# Minibinder mutations against ribosomal protein uL10

The target was large ribosomal subunit protein uL10 from a candidate division WOR-3 bacterium.

Target sequence: MIKEEKINKVKELKEILQKATGIYFVDFTHIPANELSKIRMRFREEKIRMIVVKNNLCELALRELNFPPETSDFLVGPTALIVANGEPVKAAKIIKELKVLRFKGSVVENRIFYEKDFEFLASIPTKEELYSQIFNYFLSPVWELVFVLENKIRELIFILETLTSEKQKN

Starting binder: SPKLARAIQLVQEMLQIIKEFKEQKQRELAAAGGKSEMLKLMIRESTEMQNQYQRYLRVLQRMAAQ

Structure prediction before any mutation:
């Protein structure tokens, strides 16, 4: 790769990463190209990007954006980035759903998460899960309880949205 | 994070409300001699909701500790 191409790829990566609320580092070893395309489409349905990267170029982009240097530890072997701009934990849930990508680590809301933290990340509720819960409970015998809780659930959703929006503005 | 602390407080408040609702329905079921299928369903569903929000609380608390 010539020097000019490397500079352009690093610029592209920096633009994508600068907007992200969550960046997931995954191993895609032994995944055929047709399966990788299906995986990429599944993330695209949720407006999440999957990007295969050259590790040395990704490391340079992360360094220039002042990401924690520990992120270099995730750039060993075949690496793809799962980049989310909205609710950052949604990507972790999709990685768990697919069961074919190996989670190596992530940066979510300026915090580093390691391989051991994957189940924790995948268990955080999304806005969609909380809204679906409200709807289903209103159809159930406990609708009166949900009526009392509704304003608190709405405030919780607002807080979770605000946390992700603050990351995008910064 | 102040906002994360507020989220934890909200879930704790919701868990208290769920607990009180469940306890009231348990008292009503006892007063009915254990013979109301609707009250049994309310207790079961509120227990499931309690368990789910307890899991959310643990997740939020772990986020705050990092």
């Amino acid at each position: 790769m010539i020097k000019e191409e490397k500079i352009n790829k690093v610029k592209e990566l920096k633009e994508i990463l600068q907007k992200a609320t969550g960046i997931y580092f995954v191993d895609f070893t032994h995944i055929p190209a047709n399966e990788l395309s299906k995986i990429r489409m599944r993330f695209r349905e949720e407006k999440i990007r999957m990007i295969v990267v050259k590790n040395n170029l990704c490391e340079l982009a992360l360094r220039e954006l002042n990401f924690p240097p520990e992120t270099s530890d995730f750039l060993v072997g075949p690496t793809a980035l799962i980049v989310a701009n909205g609710e950052p934990v949604k990507a972790a849930k999709i990685i768990k759903e697919l069961k074919v990508l190996r989670f190596k680590g992530s940066v979510v809301e300026n915090r580093i998460f390691y391989e051991k933290d994957f189940e924790f990340l995948a268990s955080i509720p999304t806005k969609e899960e909380l809204y679906s819960q409200i709807f289903n409970y209103f159809l159930s015998p406990v609708w009166e309880l949900v009526f009392v809780l509704e304003n608190k659930i709405r405030e919780l959703i607002f807080i979770l949205e605000t946390l992700t929006s603050e990351k995008q503005k910064n | 994070s102040p906002k994360l602390a507020r989220a934890i407080q909200l879930v704790q408040e919701m868990l208290q409300i769920i607990k009180e609702f469940k306890e009231q329905k348990q008292r009503e079921l006892a007063a009915a001699g254990g013979k109301s299928e609707m009250l049994k369903l309310m207790i079961r569903e509120s227990t499931e909701m309690q368990n789910q929000y307890q899991r959310y609380l643990r997740v939020l608390q772990r986020m705050a500790a990092q």

None of these binders was made or assayed, so all structures and binding effects are predictions.

## Around target P141, L145 and Q133

The first candidate combined the binder mutations F21L and M49A and was predicted to be strongly deleterious. In the starting design, the initial baseline, F21 on helix 1 lay against target V142 and L145, while M49 on helix 2 met target Y137 and L145. The mutant could not be placed reliably on the target. Shortening both side chains probably removed too much hydrophobic cover around target L145, and the pair was dropped.

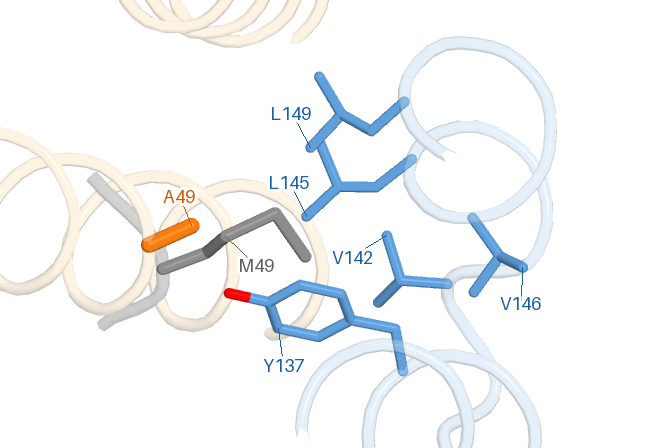
Binder M49A beside target Y137, V142, L145 and L149, with the old side chain in gray, the new one in orange and target residues in blue. Here and below, any dashes link polar atoms that lie close in one sampled model; the text follows the consensus of the predictions, so the two can differ.

L41I with Q52N was predicted to be neutral, so the baseline stood. On helix 2, isoleucine rested on target P141 as leucine had, and asparagine, like glutamine, only grazed the surface around target Q133. Both swaps preserved the side chain's chemistry, which may explain why little changed.

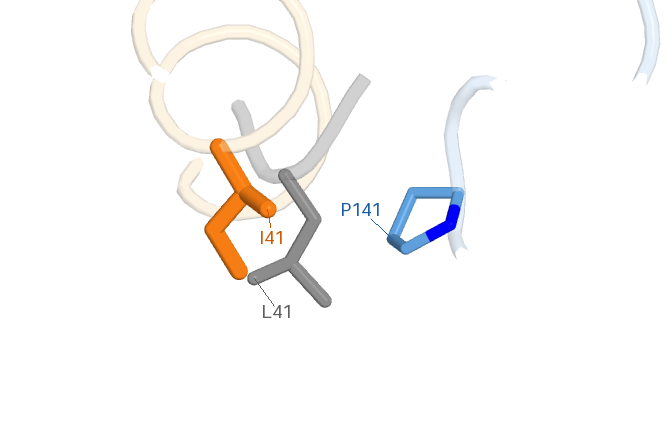
Binder L41I next to target P141.

S1I with E45D also left predicted affinity about the same and was not kept. S1, at the binder's tip, had only brushed target L163, and isoleucine found no lasting partner there. On helix 2, the shorter D45 still reached target V142, suggesting that glutamate's extra length was not needed.

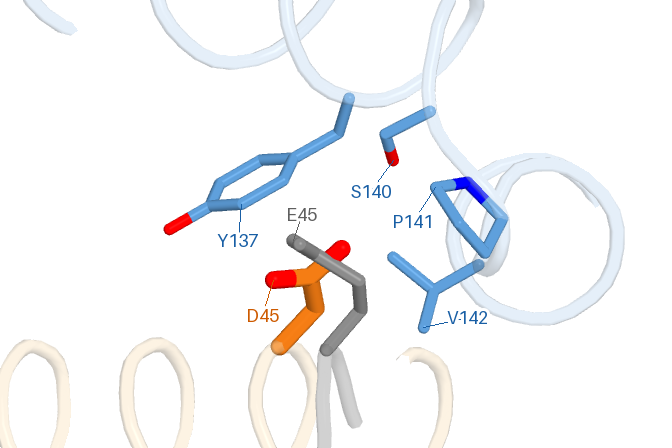
Binder E45D with target Y137, S140, P141 and V142.

A candidate carrying Y53F and R62K was about as likely to bind as the baseline, by the model, and was set aside. Without its hydroxyl, binder residue 53 lost the hydrogen bond to target Q133 and had no stable contact. K62 kept arginine's contact with target F120 and formed a salt bridge to target D117. Either both changes were minor, or a loss and a gain cancelled.

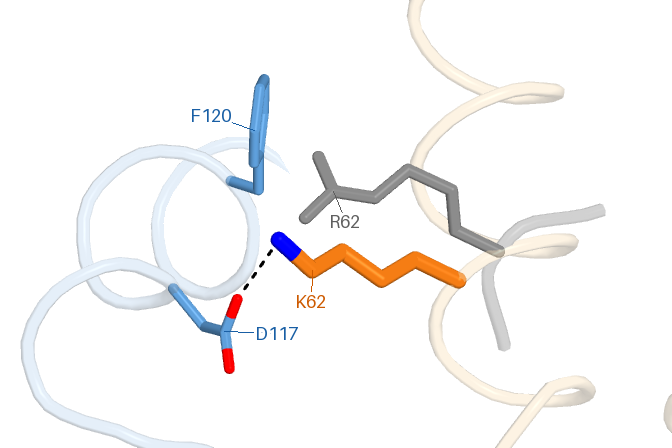
Binder R62K with target D117 and F120.

S46F with Q52E was predicted to destabilize the complex severely. Both helix 2 positions had been marginal, with S46 skimming target V142 and L145 and Q52 skimming target Q133. No dependable arrangement emerged for the mutant, so its contacts offered no explanation. Crowding by the phenyl ring or a poorly placed negative charge was possible.

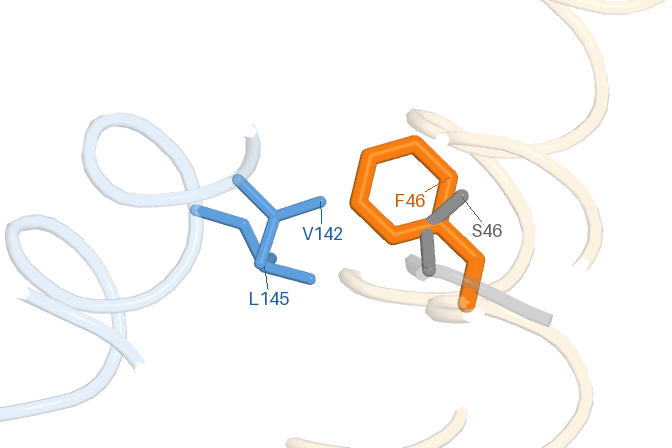
Binder S46F near target V142 and L145.

With E45F and Y53W, predicted affinity decreased. F45 extended glutamate's contact with target V142 to S140 and P141. W53 gave up the hydrogen bond to target Q133, made one to target Y137 and reached target L130, I153 and L156. The aromatic rings thus touched more of the target without improving the design, a result the contacts did not readily explain.

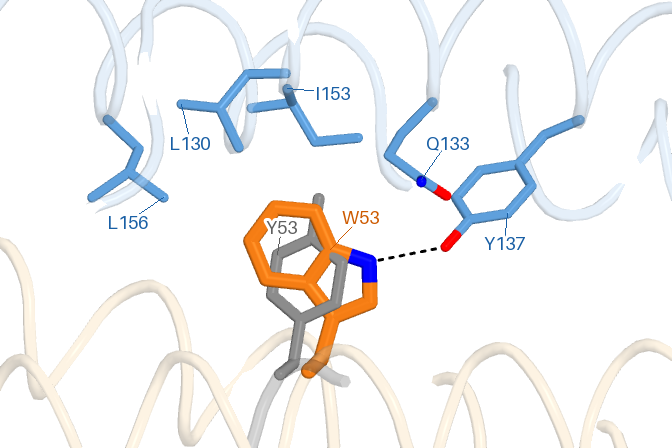
Binder Y53W among target L130, Q133, Y137, I153 and L156.

## The target helix around K152 and the Q133 region

M14Q together with Y56E made the binder far less likely to bind, by the model. On helix 1, M14 had nestled against target L149, K152 and I153. On helix 2, Y56 had covered target P125 and L130 and hydrogen-bonded to target Q133. The mutant had no trustworthy placement, plausibly because an amide and a carboxylate are costly to bury against mostly nonpolar surfaces.

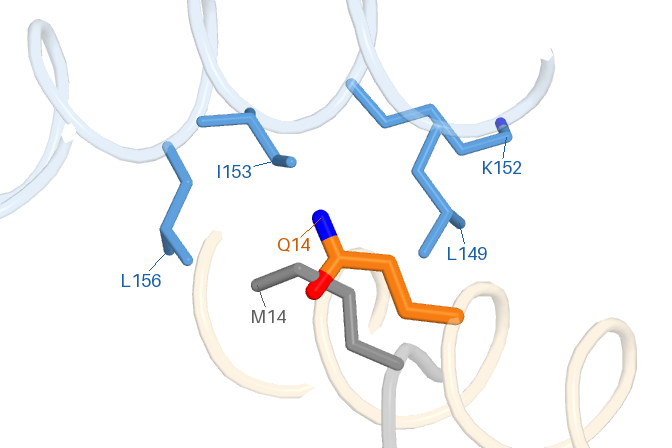
Binder M14Q with target L149, K152, I153 and L156.

L4A with E13K, both on helix 1, was predicted to be deleterious. Binder residue 4 was peripheral before and after. E13, however, had formed a salt bridge with target K152, which K13 scarcely reached. Replacing an attraction with like charges seemed the likelier cause, although neither mutation was examined alone.

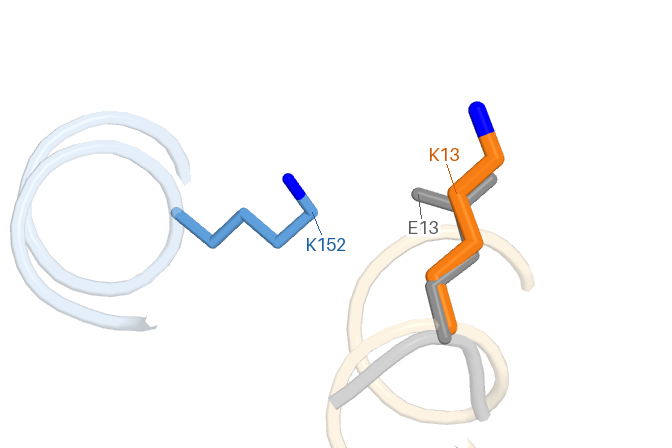
Binder E13K opposite target K152.

Predicted affinity fell sharply with A7N and Q52Y, leaving the starting design as the baseline. A7 on helix 1 had sat at the fringe of target L156 and I159, and Q52 at the fringe of target Q133. The model could not settle on a bound structure. A polar amide facing aliphatic residues, or excess bulk at binder position 52, might have been responsible.

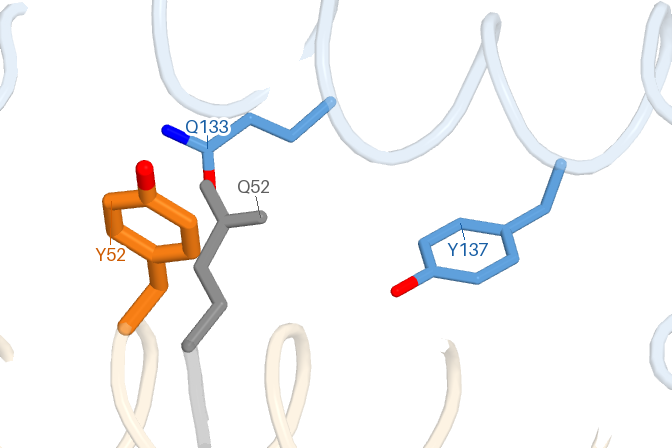
Binder Q52Y near target Q133 and Y137.

## Target P141 and the patch around F120 and I124

M42Q with V59A was predicted to be strongly beneficial, and this candidate became the baseline. Q42 retained methionine's contact with target P141 and added a hydrogen bond to its backbone. Farther along helix 2, V59 had touched target S123 and I124, and the smaller alanine met target F120 as well, perhaps because the helix could sit closer. Elsewhere, binder K3 gained hydrogen bonding to target T162, and binder M63 lost contact with target F120. Either mutation, or both, could have produced the gain.

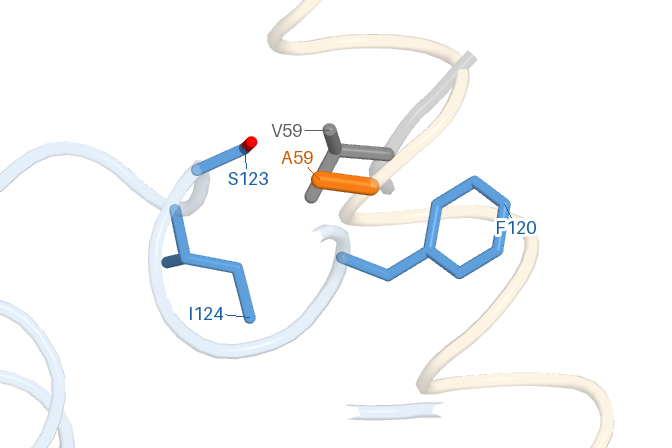
Binder V59A with target F120, S123 and I124.

Adding I18L and A59S to this baseline decreased predicted affinity. On helix 1, I18 had spanned target L145 and L149, whereas leucine held only L145. S59 hydrogen-bonded to the backbone of target F120 and stayed against target S123, but no longer met target I124. The new bond apparently did not repay the lost nonpolar contacts, and neither mutation was retained.

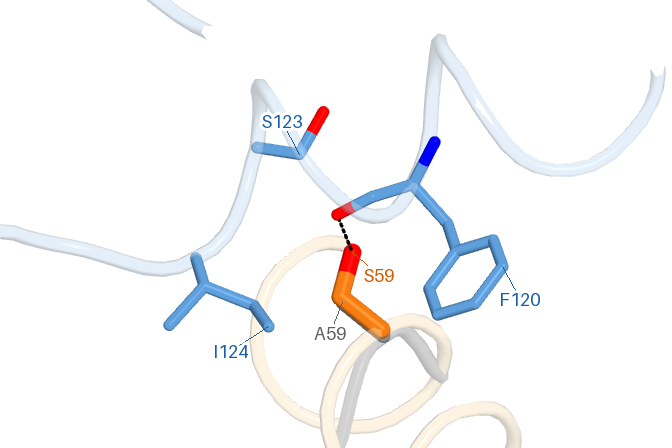
Binder A59S with target F120, S123 and I124.

## Target L149 to L160 and the surface near P125

The helix 1 pair A7F and M14L was predicted to destabilize the complex greatly. Where alanine had hardly reached the target, F7 pressed against target L156 and L160. L14 kept methionine's partners, target L149, K152 and I153. Along the same helix, binder L10 lost target K152 and binder I18 lost target L145, although salt bridges appeared elsewhere. The large ring may have shifted the helix, but an effect of leucine's shape could not be excluded.

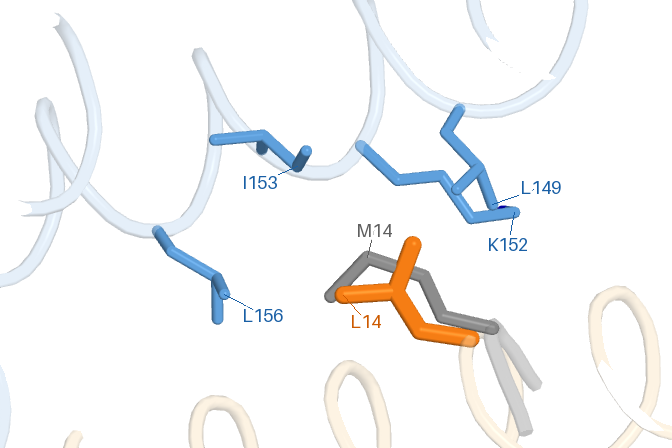
Binder M14L with target L149, K152, I153 and L156.

R6K with Y56W was less likely to bind, by the model. K6 stayed against target I159 but lacked arginine's salt bridge to target E155. W56 lay over target P125, L130 and Q133 without tyrosine's hydrogen bond to Q133. Each swap kept the residue's general class yet lost a polar link, suggesting that the reach and position of the polar group mattered.

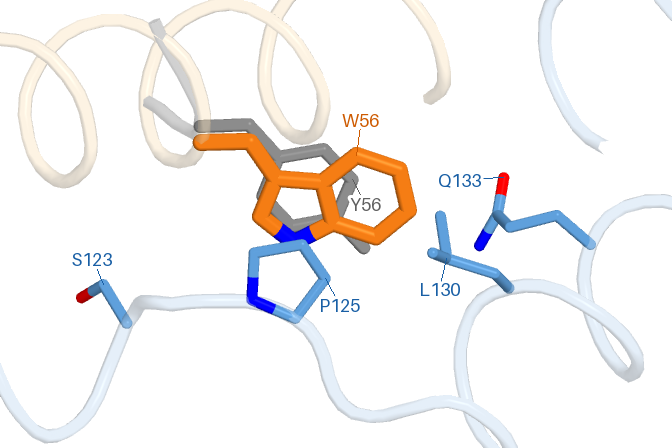
Binder Y56W with target S123, P125, L130 and Q133.

## The target strands at V108, R111 and F113

M14I with M63F increased predicted affinity, and both joined M42Q and V59A in the baseline. I14 met the same target residues as methionine: L149, K152 and I153. The larger change came near the end of helix 2, where M63 had touched target E109 and I124. F63 settled among target V108, R111, F113, L121 and I124, with a backbone hydrogen bond to R111. A phenyl ring filling this largely hydrophobic pocket was a plausible source of the gain, though I14 may have contributed.

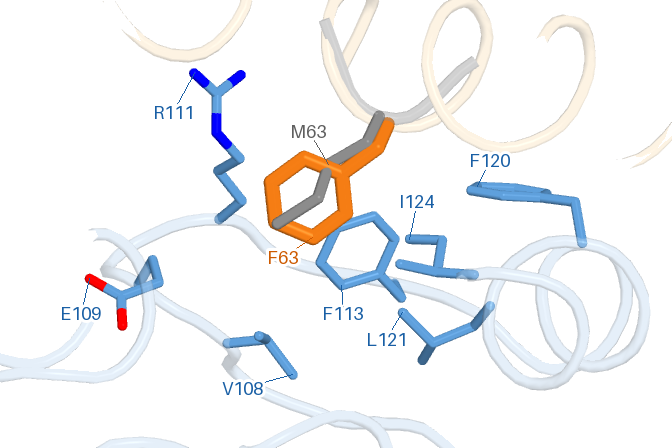
Binder M63F with target V108, E109, R111, F113, L121 and I124.

Y56L with F63Y was predicted to be highly deleterious. L56 kept target P125 but lost target L130 and the hydrogen bond to target Q133. Y63 hydrogen-bonded to target R111 and leaned on target F120, leaving the pocket that phenylalanine had occupied. Binder A59 also parted from target F120 and S123. The added hydroxyl may have been unwelcome among the pocket's nonpolar side chains.

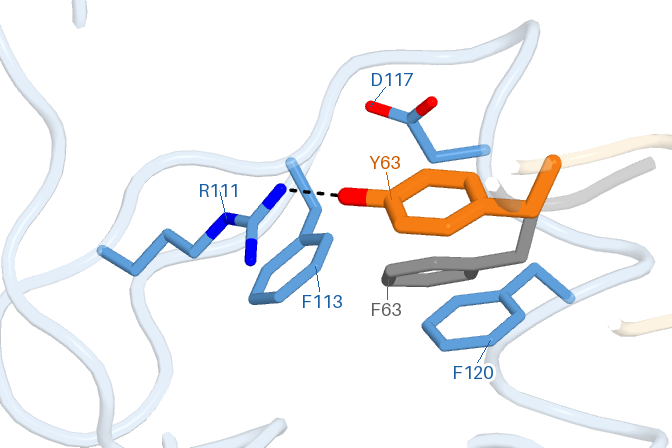
Binder F63Y with target R111, F113, D117 and F120, the old binder superimposed on the new pose.

## Target L156, F120 and the L130 to Y137 stretch

L10M with R62K brought a large decrease in predicted affinity. On helix 1, M10 retained leucine's contacts with target K152, E155 and L156. K62 lost both arginine's salt bridge to target D117 and its contact with target F120. R62K had been part of a neutral pair in the starting design, so lysine was not always harmful. Its effect may have depended on the newer baseline, or M10 carried a cost that its contacts did not reveal.

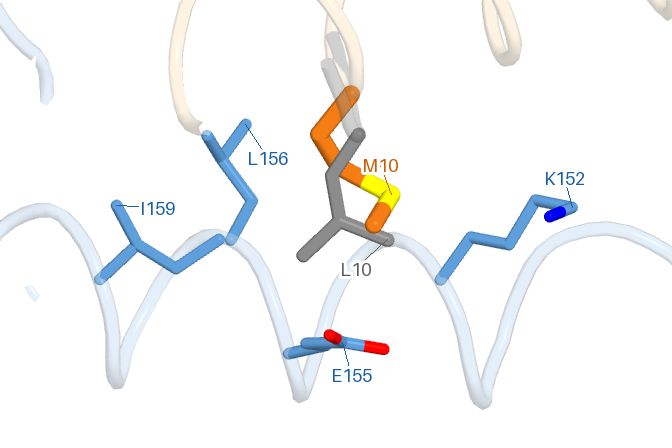
Binder L10M with target K152, E155, L156 and I159.

By the model, the candidate with E45Q and Y56F was much less likely to bind. Q45 held target P141 but let go of target V142. F56 remained on target P125, but exchanged target L130 and the Q133 hydrogen bond for target S123, I124, L156 and L160. Binder M49 also lost target Y137 and L149. The tyrosine hydroxyl may have helped hold the ring, and with it helix 2, in position.

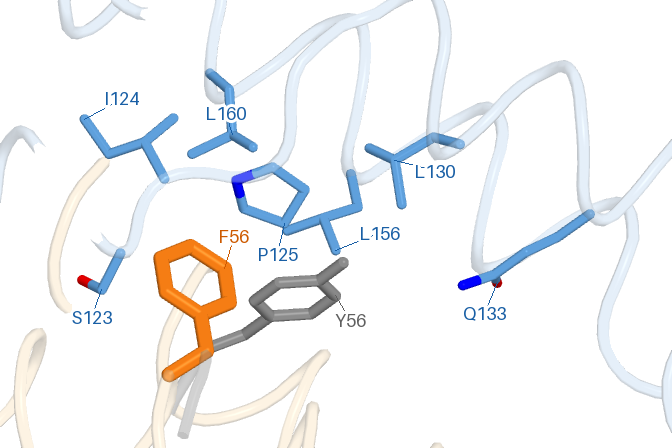
Binder Y56F with target S123, I124, P125, L130, Q133, L156 and L160.

Y56K with F63Y was predicted to destabilize the complex markedly. K56 made only glancing contact with target P125, L130 and Q133, where the ring had been seated. Y63 again traded the pocket for target F120 and a hydrogen bond to target R111. This repetition supported the idea that the pocket disfavored a hydroxyl, but both F63Y candidates had also lost Y56, so the effects could not be separated.

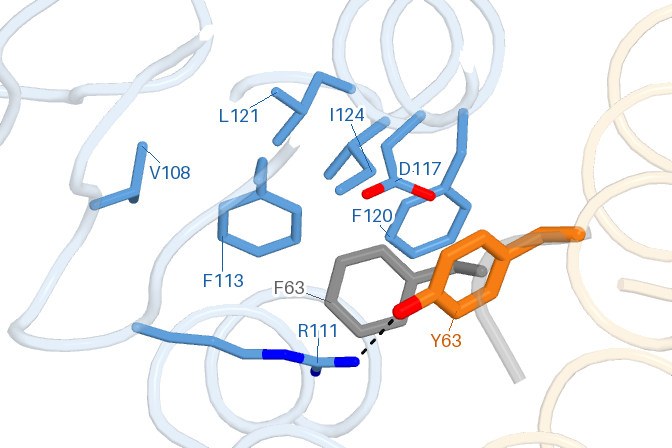
Binder F63Y with target V108, R111, F113, F120, L121 and I124.

S46H with Y53W lowered predicted affinity, and the baseline was unchanged. H46 rested on target V142, which serine had only brushed. W53 again replaced the hydrogen bond to target Q133 with one to target Y137 and reached target L130, I153 and L156. Meanwhile, binder I18 lost target L145 and L149, and binder F21 moved from target V142 to V148. Extra bulk on helix 2 may have displaced helix 1.

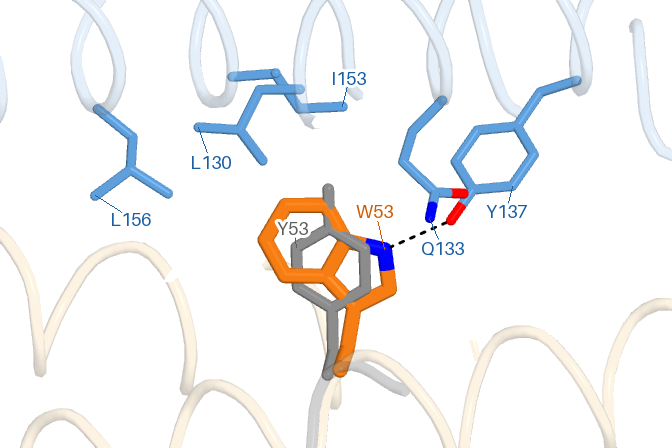
Binder Y53W with target L130, Q133, Y137, I153 and L156.

## The whole interface

The best design carried M14I, M42Q, V59A and M63F. It had a confidently modelled interface and was predicted to be far more likely to bind than the starting design.

Final binder: SPKLARAIQLVQEILQIIKEFKEQKQRELAAAGGKSEMLKLQIRESTEMQNQYQRYLRALQRFAAQ

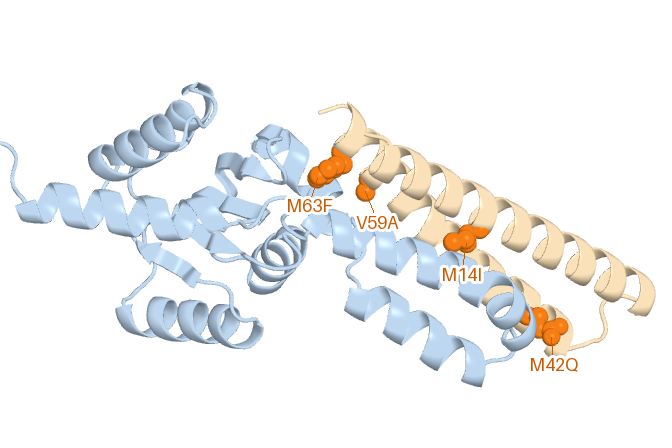
The final complex, with the target in pale blue, the binder in pale orange and the side chains that differ from the start as orange spheres.

Because mutations came in pairs, preferences at single positions remained inferences. On binder helix 1, the predictions favored a hydrophobic stripe of L10, V11, I14, I17, I18 and F21 along the target from V142 to L156. Beside it, binder R6 and E13 supplied charges complementary to target E155 and K152.

On helix 2, the predictions favored a glutamine at 42 able to hydrogen-bond to the backbone of target P141, a long nonpolar side chain at 49 and a small one at 59. They also favored tyrosine at 56, where every candidate with a replacement fared worse, along with arginine at 62 near target D117 and phenylalanine at 63 in the pocket lined by target V108, F113, L121 and I124.

The predictions argued against shrinking binder positions 21 and 49 together, reversing the charge at 13, or adding polar groups at 14, 59 or 63. Candidates with larger residues at 7 or 46, or tryptophan at 53, were also disfavored, even when those residues touched more of the target.